The target was the addiction module toxin RelE from Candidatus Saccharibacteria.

Target sequence: MLSFEQTPEFKKDLKALSKRWRSLESDIASAEAALRVIYSGEEEIYRQFFALNRATVITKTETAEAVKMRLDCKSIGNDKKTRLVFVAVKTEGTIRFVELYAKNQKPREDTKRIKKYLE

Starting nanobody, numbered sequentially along the chain: DVQLVESGGGLVQPGGSLRLSCAASGFPFGFAVMGWFRQAPGKEREFIGAILDAFDLTFYAVSEKGRFTISRDNSKNTLYLQMNSLRPEDTAVYYCAAYGISRSTSKFVDYWGQGTLVTVSS

Modelled complex:
């Protein structure tokens, strides 16, 4: 059974971005539903999802993987794309949301945050 | 309250086709991940495929690739399963499934439909 957690840094990201892009909370809920299926233990779904280049495994350990995925924000259409960064801890059955950012505001994820929550 | 109601099952000859429908109500349809499962007599419930709304993508179990097509009509809140070239081993109860309706702790599927029986026989 998967559980979802939001880090304090992620909660700040979500709050800040939601002031301008009101659909983001719904977009995150939709992403959670999708991640439940992707990480359900159905290996073919997992493989097909990562083959689509909408998500990248940034780094992984024996027990966890850090993933960056594209999240289409419905309130801003297709012109601006947000990125959702999470750590999936497979031994716990937990997906930990670490970062949310708009690609036009920063080019890539915060690797220090990822290292903090990967361990 | 959430309802998933399957329809379109029945008796069909080998080589035939059926289209199953799953009418969904009680939740924002574009919020859920929707899918199809089946359970043949004496077998475990088996994944057929799913639509991931966040990505407008459809995934299928490898064994069903090419014969079955999943689609949805958001204006009618309805999920479809088109089944072609049916074989006796496709005989099963077919279930519609929805994920992500309840935030609280659903492990895999939040809601199941009642199922619709498909029998493939000469």

All structures and outcomes here were computed with a structural model, so they are plausible predictions that no measurement has verified.

The first candidate changed the binder's Phe55 to Val, Thr58 to Leu and Arg103 to Gln, and it ranked lower than the starting design. The swaps removed an aromatic ring and a hydroxyl from CDR2 and a positive charge from CDR3. Neither design could be placed reliably on the target, so no contacts explained the difference. The starting design remained the running best.

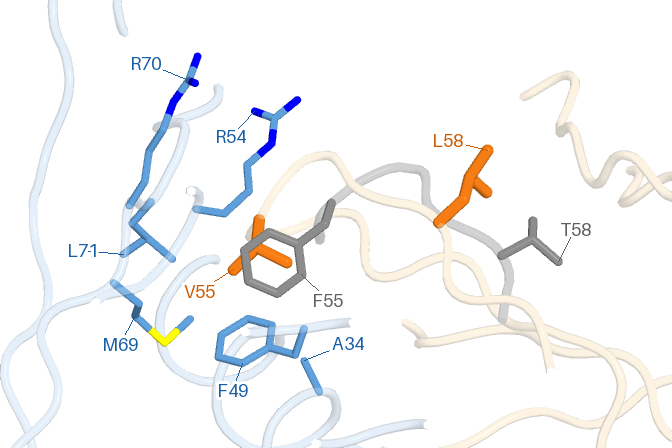
Phe55 to Val and Thr58 to Leu, with old side chains in gray, new ones in orange and target residues, including Phe49, Met69 and Leu71, in blue. Dashes in these pictures mark polar contacts in a single prediction; the text goes by what most predictions agree on, which may be fewer bonds.

Swapping Gly100 to Phe, Ile101 to Tyr and Ser106 to Gly, all in CDR3, gave a far better predicted binder. The nanobody now took up a defined position, with its Tyr101 against the target's helical Ala29, whose small side chain leaves room for a flat ring. Binder Phe100 and Gly106 made no lasting contact with the target, though they may have shaped the loop. No single swap could be credited, and all three were carried forward.

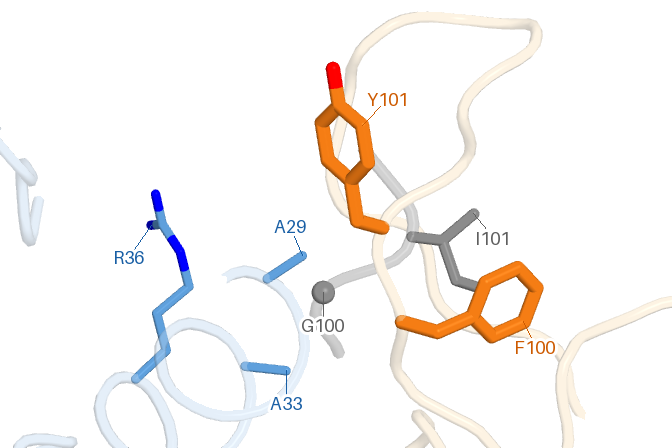
Gly100 to Phe and Ile101 to Tyr, beside target Ala29, Ala33 and Arg36.

With Phe55 to Leu and Phe108 to Leu, predicted binding was greatly reduced. In the running best, Phe55 of CDR2 sat in a hydrophobic pocket formed by target Ala31, Ala34, Leu35, Ile38, Phe49, Met69 and Leu71. Leucine kept the backbone hydrogen bond to target Arg54 but reached only Phe49 and Met69 in that pocket. In CDR3, Leu108 still touched target Glu32 and Ala33 but lost Arg36. Both leucines seemed too small to replace the rings, and neither was kept.

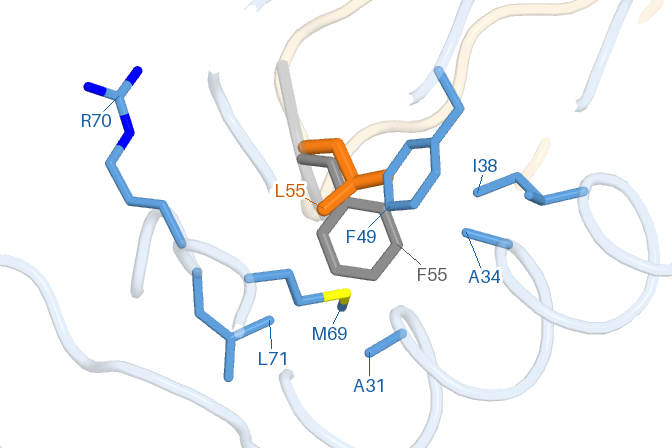
Phe55 to Leu, among target residues including Ala34, Ile38, Phe49 and Met69.

The candidate carrying Asp56 to Trp and Tyr99 to Met ranked worse than the running best. Asp56 in CDR2 had formed a salt bridge with target Arg54 while lying near the like charge of target Asp72. Tryptophan lay against both and hydrogen-bonded to Asp72, but gave up the salt bridge. In CDR3, Tyr99 had covered target Ala33 and Arg36, whereas methionine touched only Ala33. Either loss might have outweighed the tryptophan's new contacts.

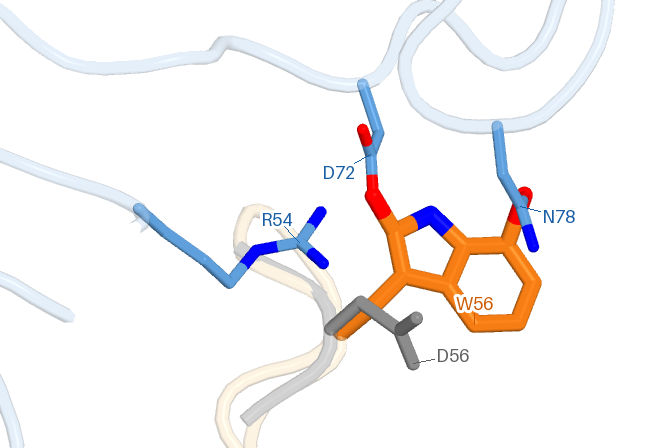
Asp56 to Trp, with target Arg54, Asp72 and Asn78.

When Leu57 to Tyr, Phe59 to Pro and Tyr99 to Glu were combined, the modelled interaction got much weaker. No dependable placement remained. Binder Leu57 had rested on target Phe49 and Leu52, and binder Phe59 on target Val37, Ile45 and Gln48, a largely nonpolar helical surface. Proline may have distorted the CDR2 backbone, and glutamate removed the ring that had covered target Ala33 and Arg36, but the effects could not be separated.

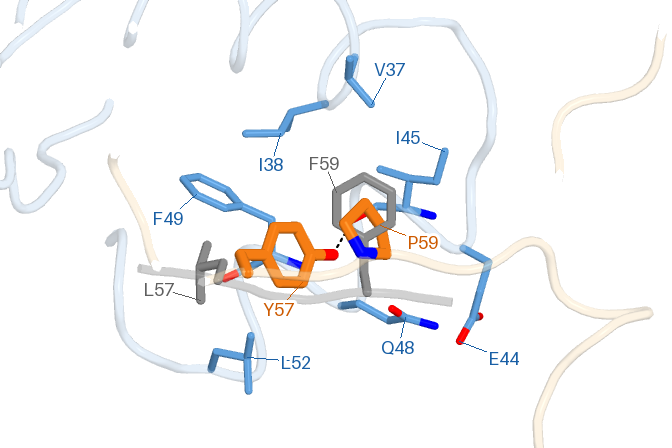
Leu57 to Tyr and Phe59 to Pro, near target Val37, Ile45, Gln48, Phe49 and Leu52.

Pairing Ala54 to Gly with Phe108 to Leu produced a far poorer predicted binder. The model could not settle on a complex. Ala54 in CDR2 had nestled against target Ser30 and Ala31, its backbone hydrogen-bonded to that of target Asp72. Glycine removed the methyl group and probably loosened that backbone, while leucine again took away the ring lying along target Glu32, Ala33 and Arg36.

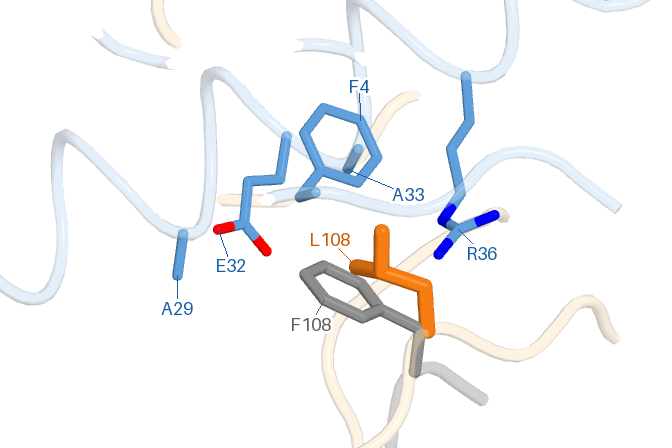
Phe108 to Leu, with target Ala29, Glu32, Ala33 and Arg36.

A candidate with Phe31 to His and Phe108 to Ile ranked far lower. Phe31 in CDR1 had spread across target Ser26, Asp27, Ser30 and Lys74, with a backbone hydrogen bond to Ser30. Histidine made only a hydrogen bond to Ser26, suggesting that broad coverage suited this polar patch better than a polar side chain did. Binder Ile108 lost target Glu32, and the salt bridge from binder Asp56 to target Arg54 also disappeared. Either swap could have driven the decline.

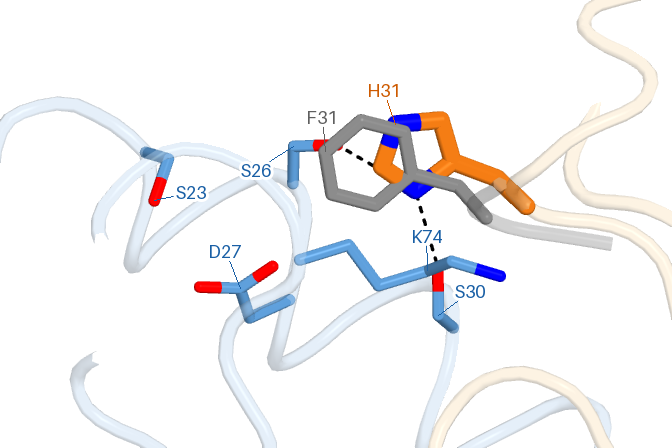
Phe31 to His, with target Ser23, Ser26, Asp27, Ser30 and Lys74.

After Asp53 to Pro and Tyr99 to Asp, predicted binding was sharply reduced. Proline in CDR2 touched target Ser30 but forfeited the salt bridge that Asp53 had made with target Lys74. Binder Asp99 gained a salt bridge with target Arg36, at the cost of the tyrosine's packing there and on Ala33. Binder Phe31, Val33 and Ala54 also lost contacts along the same target helix. The new charge pair apparently did not compensate.

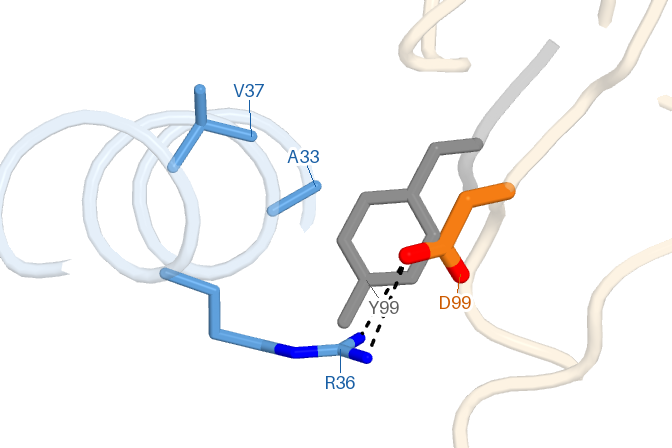
Tyr99 to Asp, with target Ala33, Val37 and Arg36.

Changing Met34 to Val in CDR1 and Asp110 to Arg in CDR3 made the modelled interaction stronger. Neither position touched the target consistently before or after, so the contacts did not explain the gain. An effect on loop support or overall charge was possible. Both swaps joined the running best.

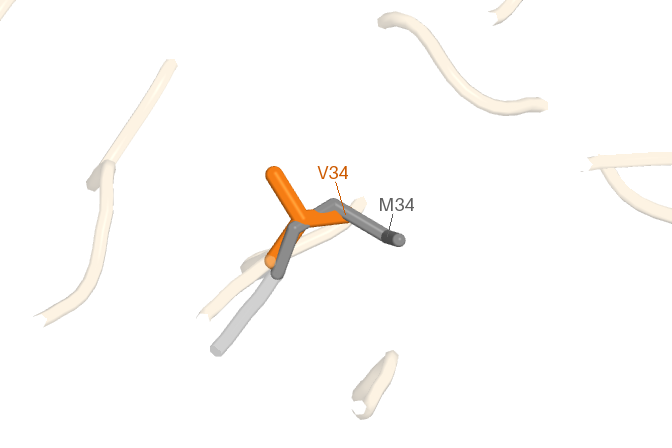
Met34 to Val, with no target residue near enough to be drawn.

The swaps Tyr101 to Ile and Phe108 to Arg yielded a much poorer predicted binder. It had no well-defined position on the target. The two CDR3 rings had together covered target Ala29, Glu32, Ala33 and Arg36. Arginine might in principle have paired with Glu32, but it also brought positive charge toward Arg36 and was probably a poor match for the alanines. Returning position 101 to isoleucine may have added to the loss.

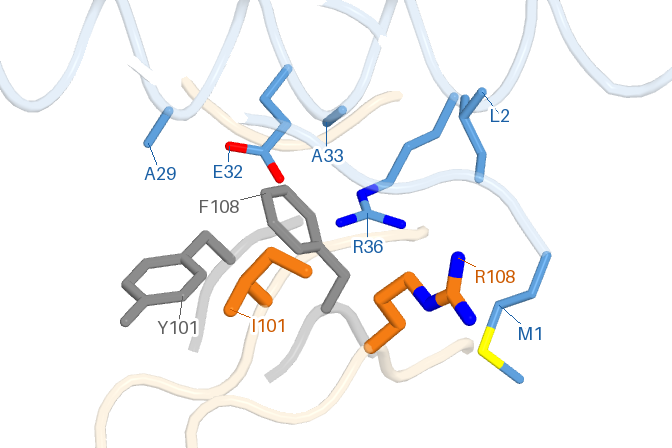
Phe108 to Arg and Tyr101 to Ile, overlaid on the earlier design's pose, with target Ala29, Glu32, Ala33 and Arg36.

With Leu57 to Met and Phe59 to Leu in CDR2, predicted binding was improved. Methionine touched the same target residues as its predecessor in the running best: Phe49, Leu52 and Arg54. Binder Leu59 kept target Ile45 and Gln48 and let go of Val37. As neither gained a partner, the contacts offered no clear reason, although flexible methionine and smaller leucine may have fitted the surface more comfortably. Both were carried forward.

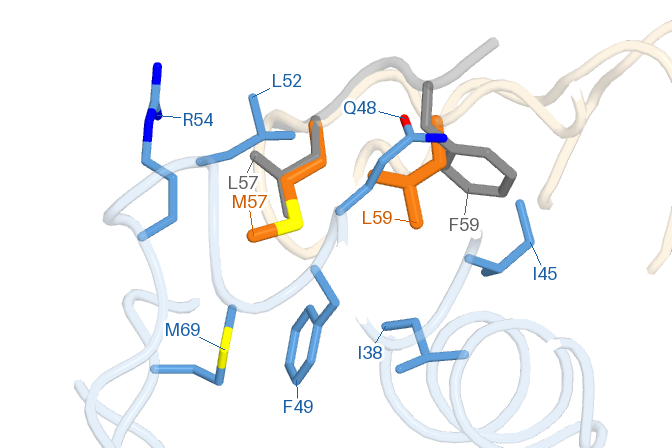
Phe59 to Leu and Leu57 to Met, with target Ile45, Gln48, Phe49, Leu52 and Arg54.

The single swap Asp56 to Arg ranked higher than the running best. Aspartate had paired with target Arg54 but sat close to the negative charge of target Asp72. Arginine instead formed a salt bridge with Asp72, lay against target Asp79 and hydrogen-bonded to the backbone of target Gly77. Binder Leu52 also gained contact with target Val37. A long, positive side chain probably suited this acidic loop because it turned repulsion into attraction, and Arg56 was kept.

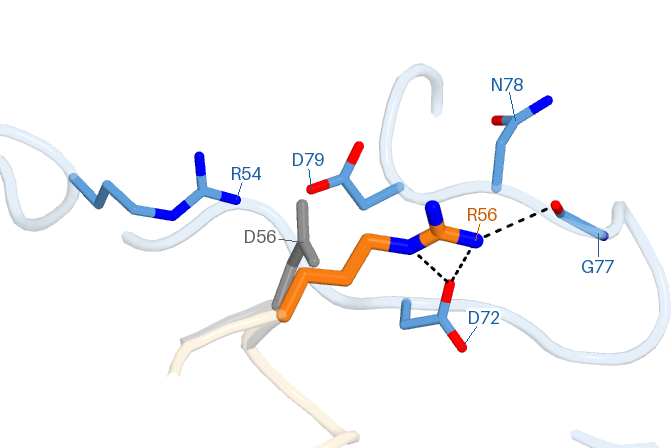
Asp56 to Arg, with target Arg54, Asp72, Gly77, Asn78 and Asp79.

Combining Phe55 to Leu, Arg56 to Asn and Tyr99 to Lys made the modelled interaction far weaker. The candidate could not be docked with any certainty. Leucine offered less bulk for the target's hydrophobic pocket, asparagine could not make the salt bridge with target Asp72, and lysine put a positive charge where tyrosine had met target Arg36. Any of these could have contributed.

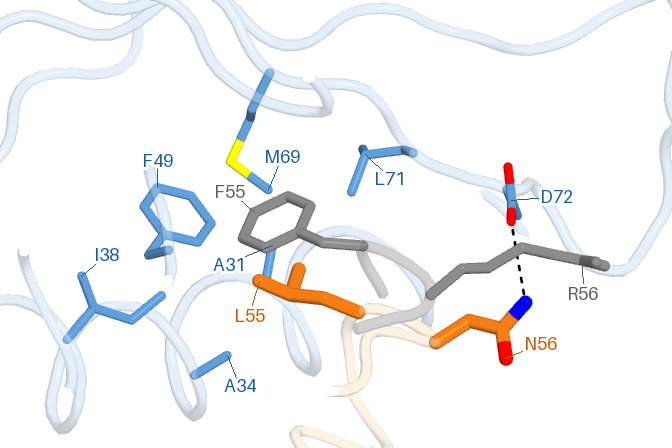
Phe55 to Leu and Arg56 to Asn, with target Ala34, Ile38, Met69 and Asp72.

The candidate with Leu59 to Phe and Tyr99 to Lys ranked far worse. Binder Lys99 left target Ala33 and Arg36 for a salt bridge with target Glu42, and the nanobody shifted, drawing its Phe31 away from target Ser26 and Asp27. Binder Phe59 touched target Ile45, Gln48 and Leu52. Since earlier running bests had carried phenylalanine there, lysine was the likelier cause of so large a drop, perhaps through repulsion from Arg36.

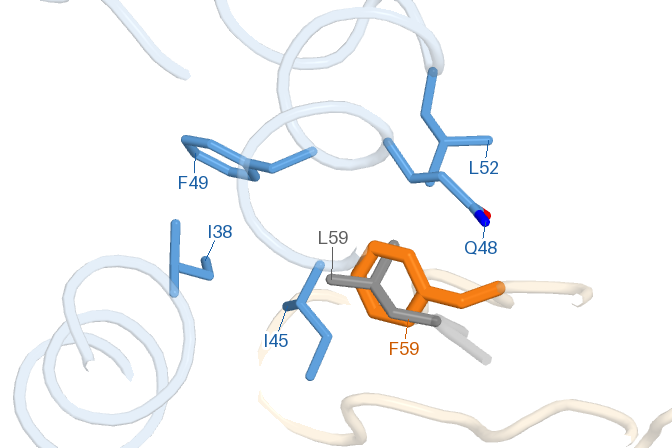
Leu59 to Phe, with target Ile38, Ile45, Gln48, Phe49 and Leu52.

On its own, Phe108 to Leu greatly reduced predicted binding. The ring had lain over target Ala29, Glu32 and Ala33, whereas leucine settled farther along, at Arg36, Val37 and Ser40. The whole binder moved, bringing its framework against target Glu42 and Glu44 and breaking the hydrogen bond from its Phe31 to target Ser30. The flat ring thus appeared to hold the nanobody in register on the helix. This swap might also have accounted for much of the loss in the earlier candidates that contained it.

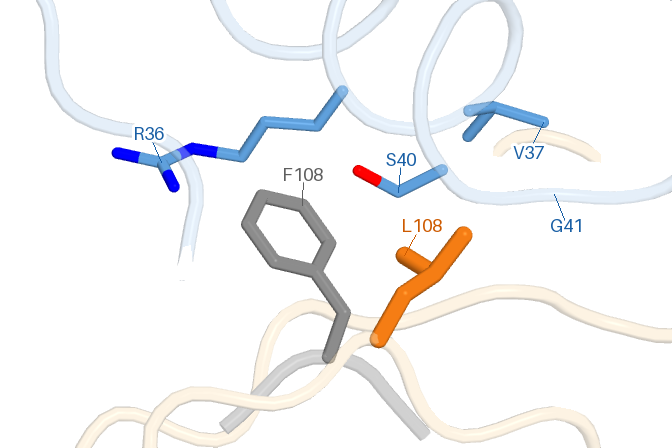
Phe108 to Leu, with the old binder overlaid on the new pose, near target Arg36, Val37, Ser40 and Gly41.

Three CDR2 swaps, Phe55 to Tyr, Arg56 to Leu and Thr58 to Val, gave a far poorer predicted binder. No convincing arrangement emerged. Tyrosine would have brought a hydroxyl into the nonpolar pocket, and leucine could not reproduce the arginine's polar bonds to target Asp72 and Gly77. Binder Thr58 had only grazed target Gln48, making it the least likely cause.

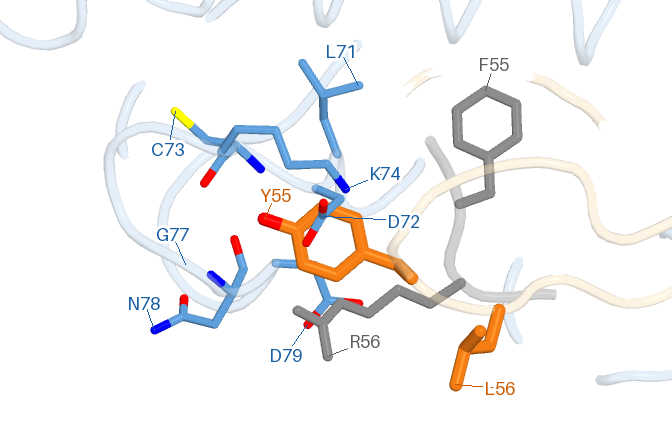
Phe55 to Tyr and Arg56 to Leu, overlaid on the earlier design's pose, with target Leu71, Asp72, Gly77 and Asp79.

With Leu59 to Gly alone, the modelled interaction got much weaker. The side chain that had leaned on target Ile45 and Gln48 was gone, and the binder no longer had a reliable position. Because both leucine and phenylalanine had supported a defined complex, the site seemed to need nonpolar bulk, though glycine's flexibility may also have unsettled the backbone.

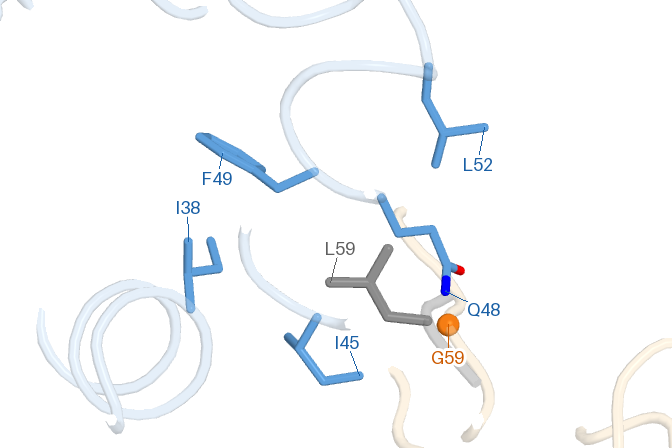
Leu59 to Gly, overlaid on the earlier design's pose, with target Ile45, Gln48 and Phe49.

A candidate bearing Ala54 to Trp and Tyr101 to Met ranked far lower. Methionine preserved the contact with target Ala29. Tryptophan reached target Asp27, Ser30, Leu71 and Cys73, but the backbone hydrogen bond to target Asp72 disappeared, and neighboring binder Phe55 lost target Leu35 and Ile38. The bulky ring probably wedged CDR2 away from the pocket, although a cost from methionine could not be excluded.

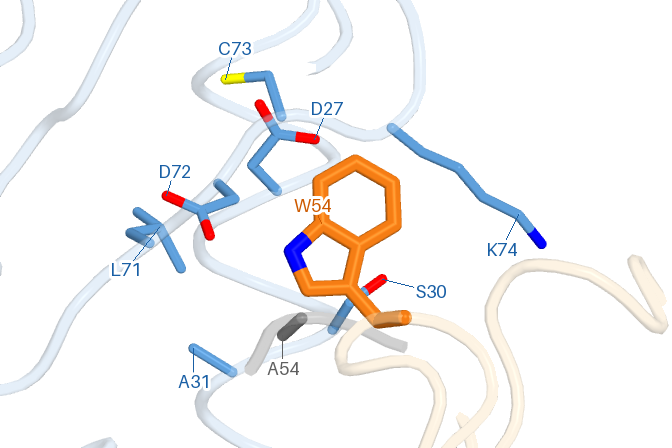
Ala54 to Trp, with target Asp27, Ser30, Ala31, Leu71, Asp72 and Cys73.

The best design overall was the one that introduced Asp56 to Arg, and it ranked far higher than the start. It also carried Met34 to Val, Leu57 to Met, Phe59 to Leu, Gly100 to Phe, Ile101 to Tyr, Ser106 to Gly and Asp110 to Arg.

Final sequence: DVQLVESGGGLVQPGGSLRLSCAASGFPFGFAVVGWFRQAPGKEREFIGAILDAFRMTLYAVSEKGRFTISRDNSKNTLYLQMNSLRPEDTAVYYCAAYFYSRSTGKFVRYWGQGTLVTVSS

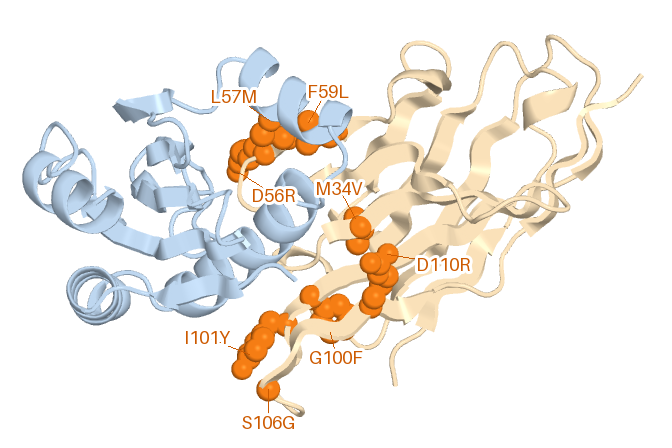
The whole final complex, with the target in pale blue, the binder in pale orange and side chains that differ from the start as orange spheres.

The predictions favored a binder that laid aromatic rings along the target helix from Ser26 to Arg36. The firmest evidence was for binder Phe108, where leucine alone displaced the nanobody. Binder Phe31, Tyr99 and Tyr101 covered the same helix, though they were only ever changed alongside other positions.

In CDR2, the predictions favored a small Ala54 beside the backbone of target Asp72, Phe55 in the hydrophobic pocket, and a positive Arg56 facing the target's acidic loop. They also favored medium-sized nonpolar side chains, Met57 and Leu59, against the target surface from Ile45 to Leu52. Single swaps supported the charge at position 56 and the need for a side chain at 59, while the rest was inferred from combined swaps.

The modelling argued against replacing Phe108 with leucine or stripping position 59 to glycine. Less directly, it disfavored bulk at position 54, a smaller or more polar residue at 31 or 55, proline at 53 or 59, and either charge at 99, even when that charge found a new salt bridge.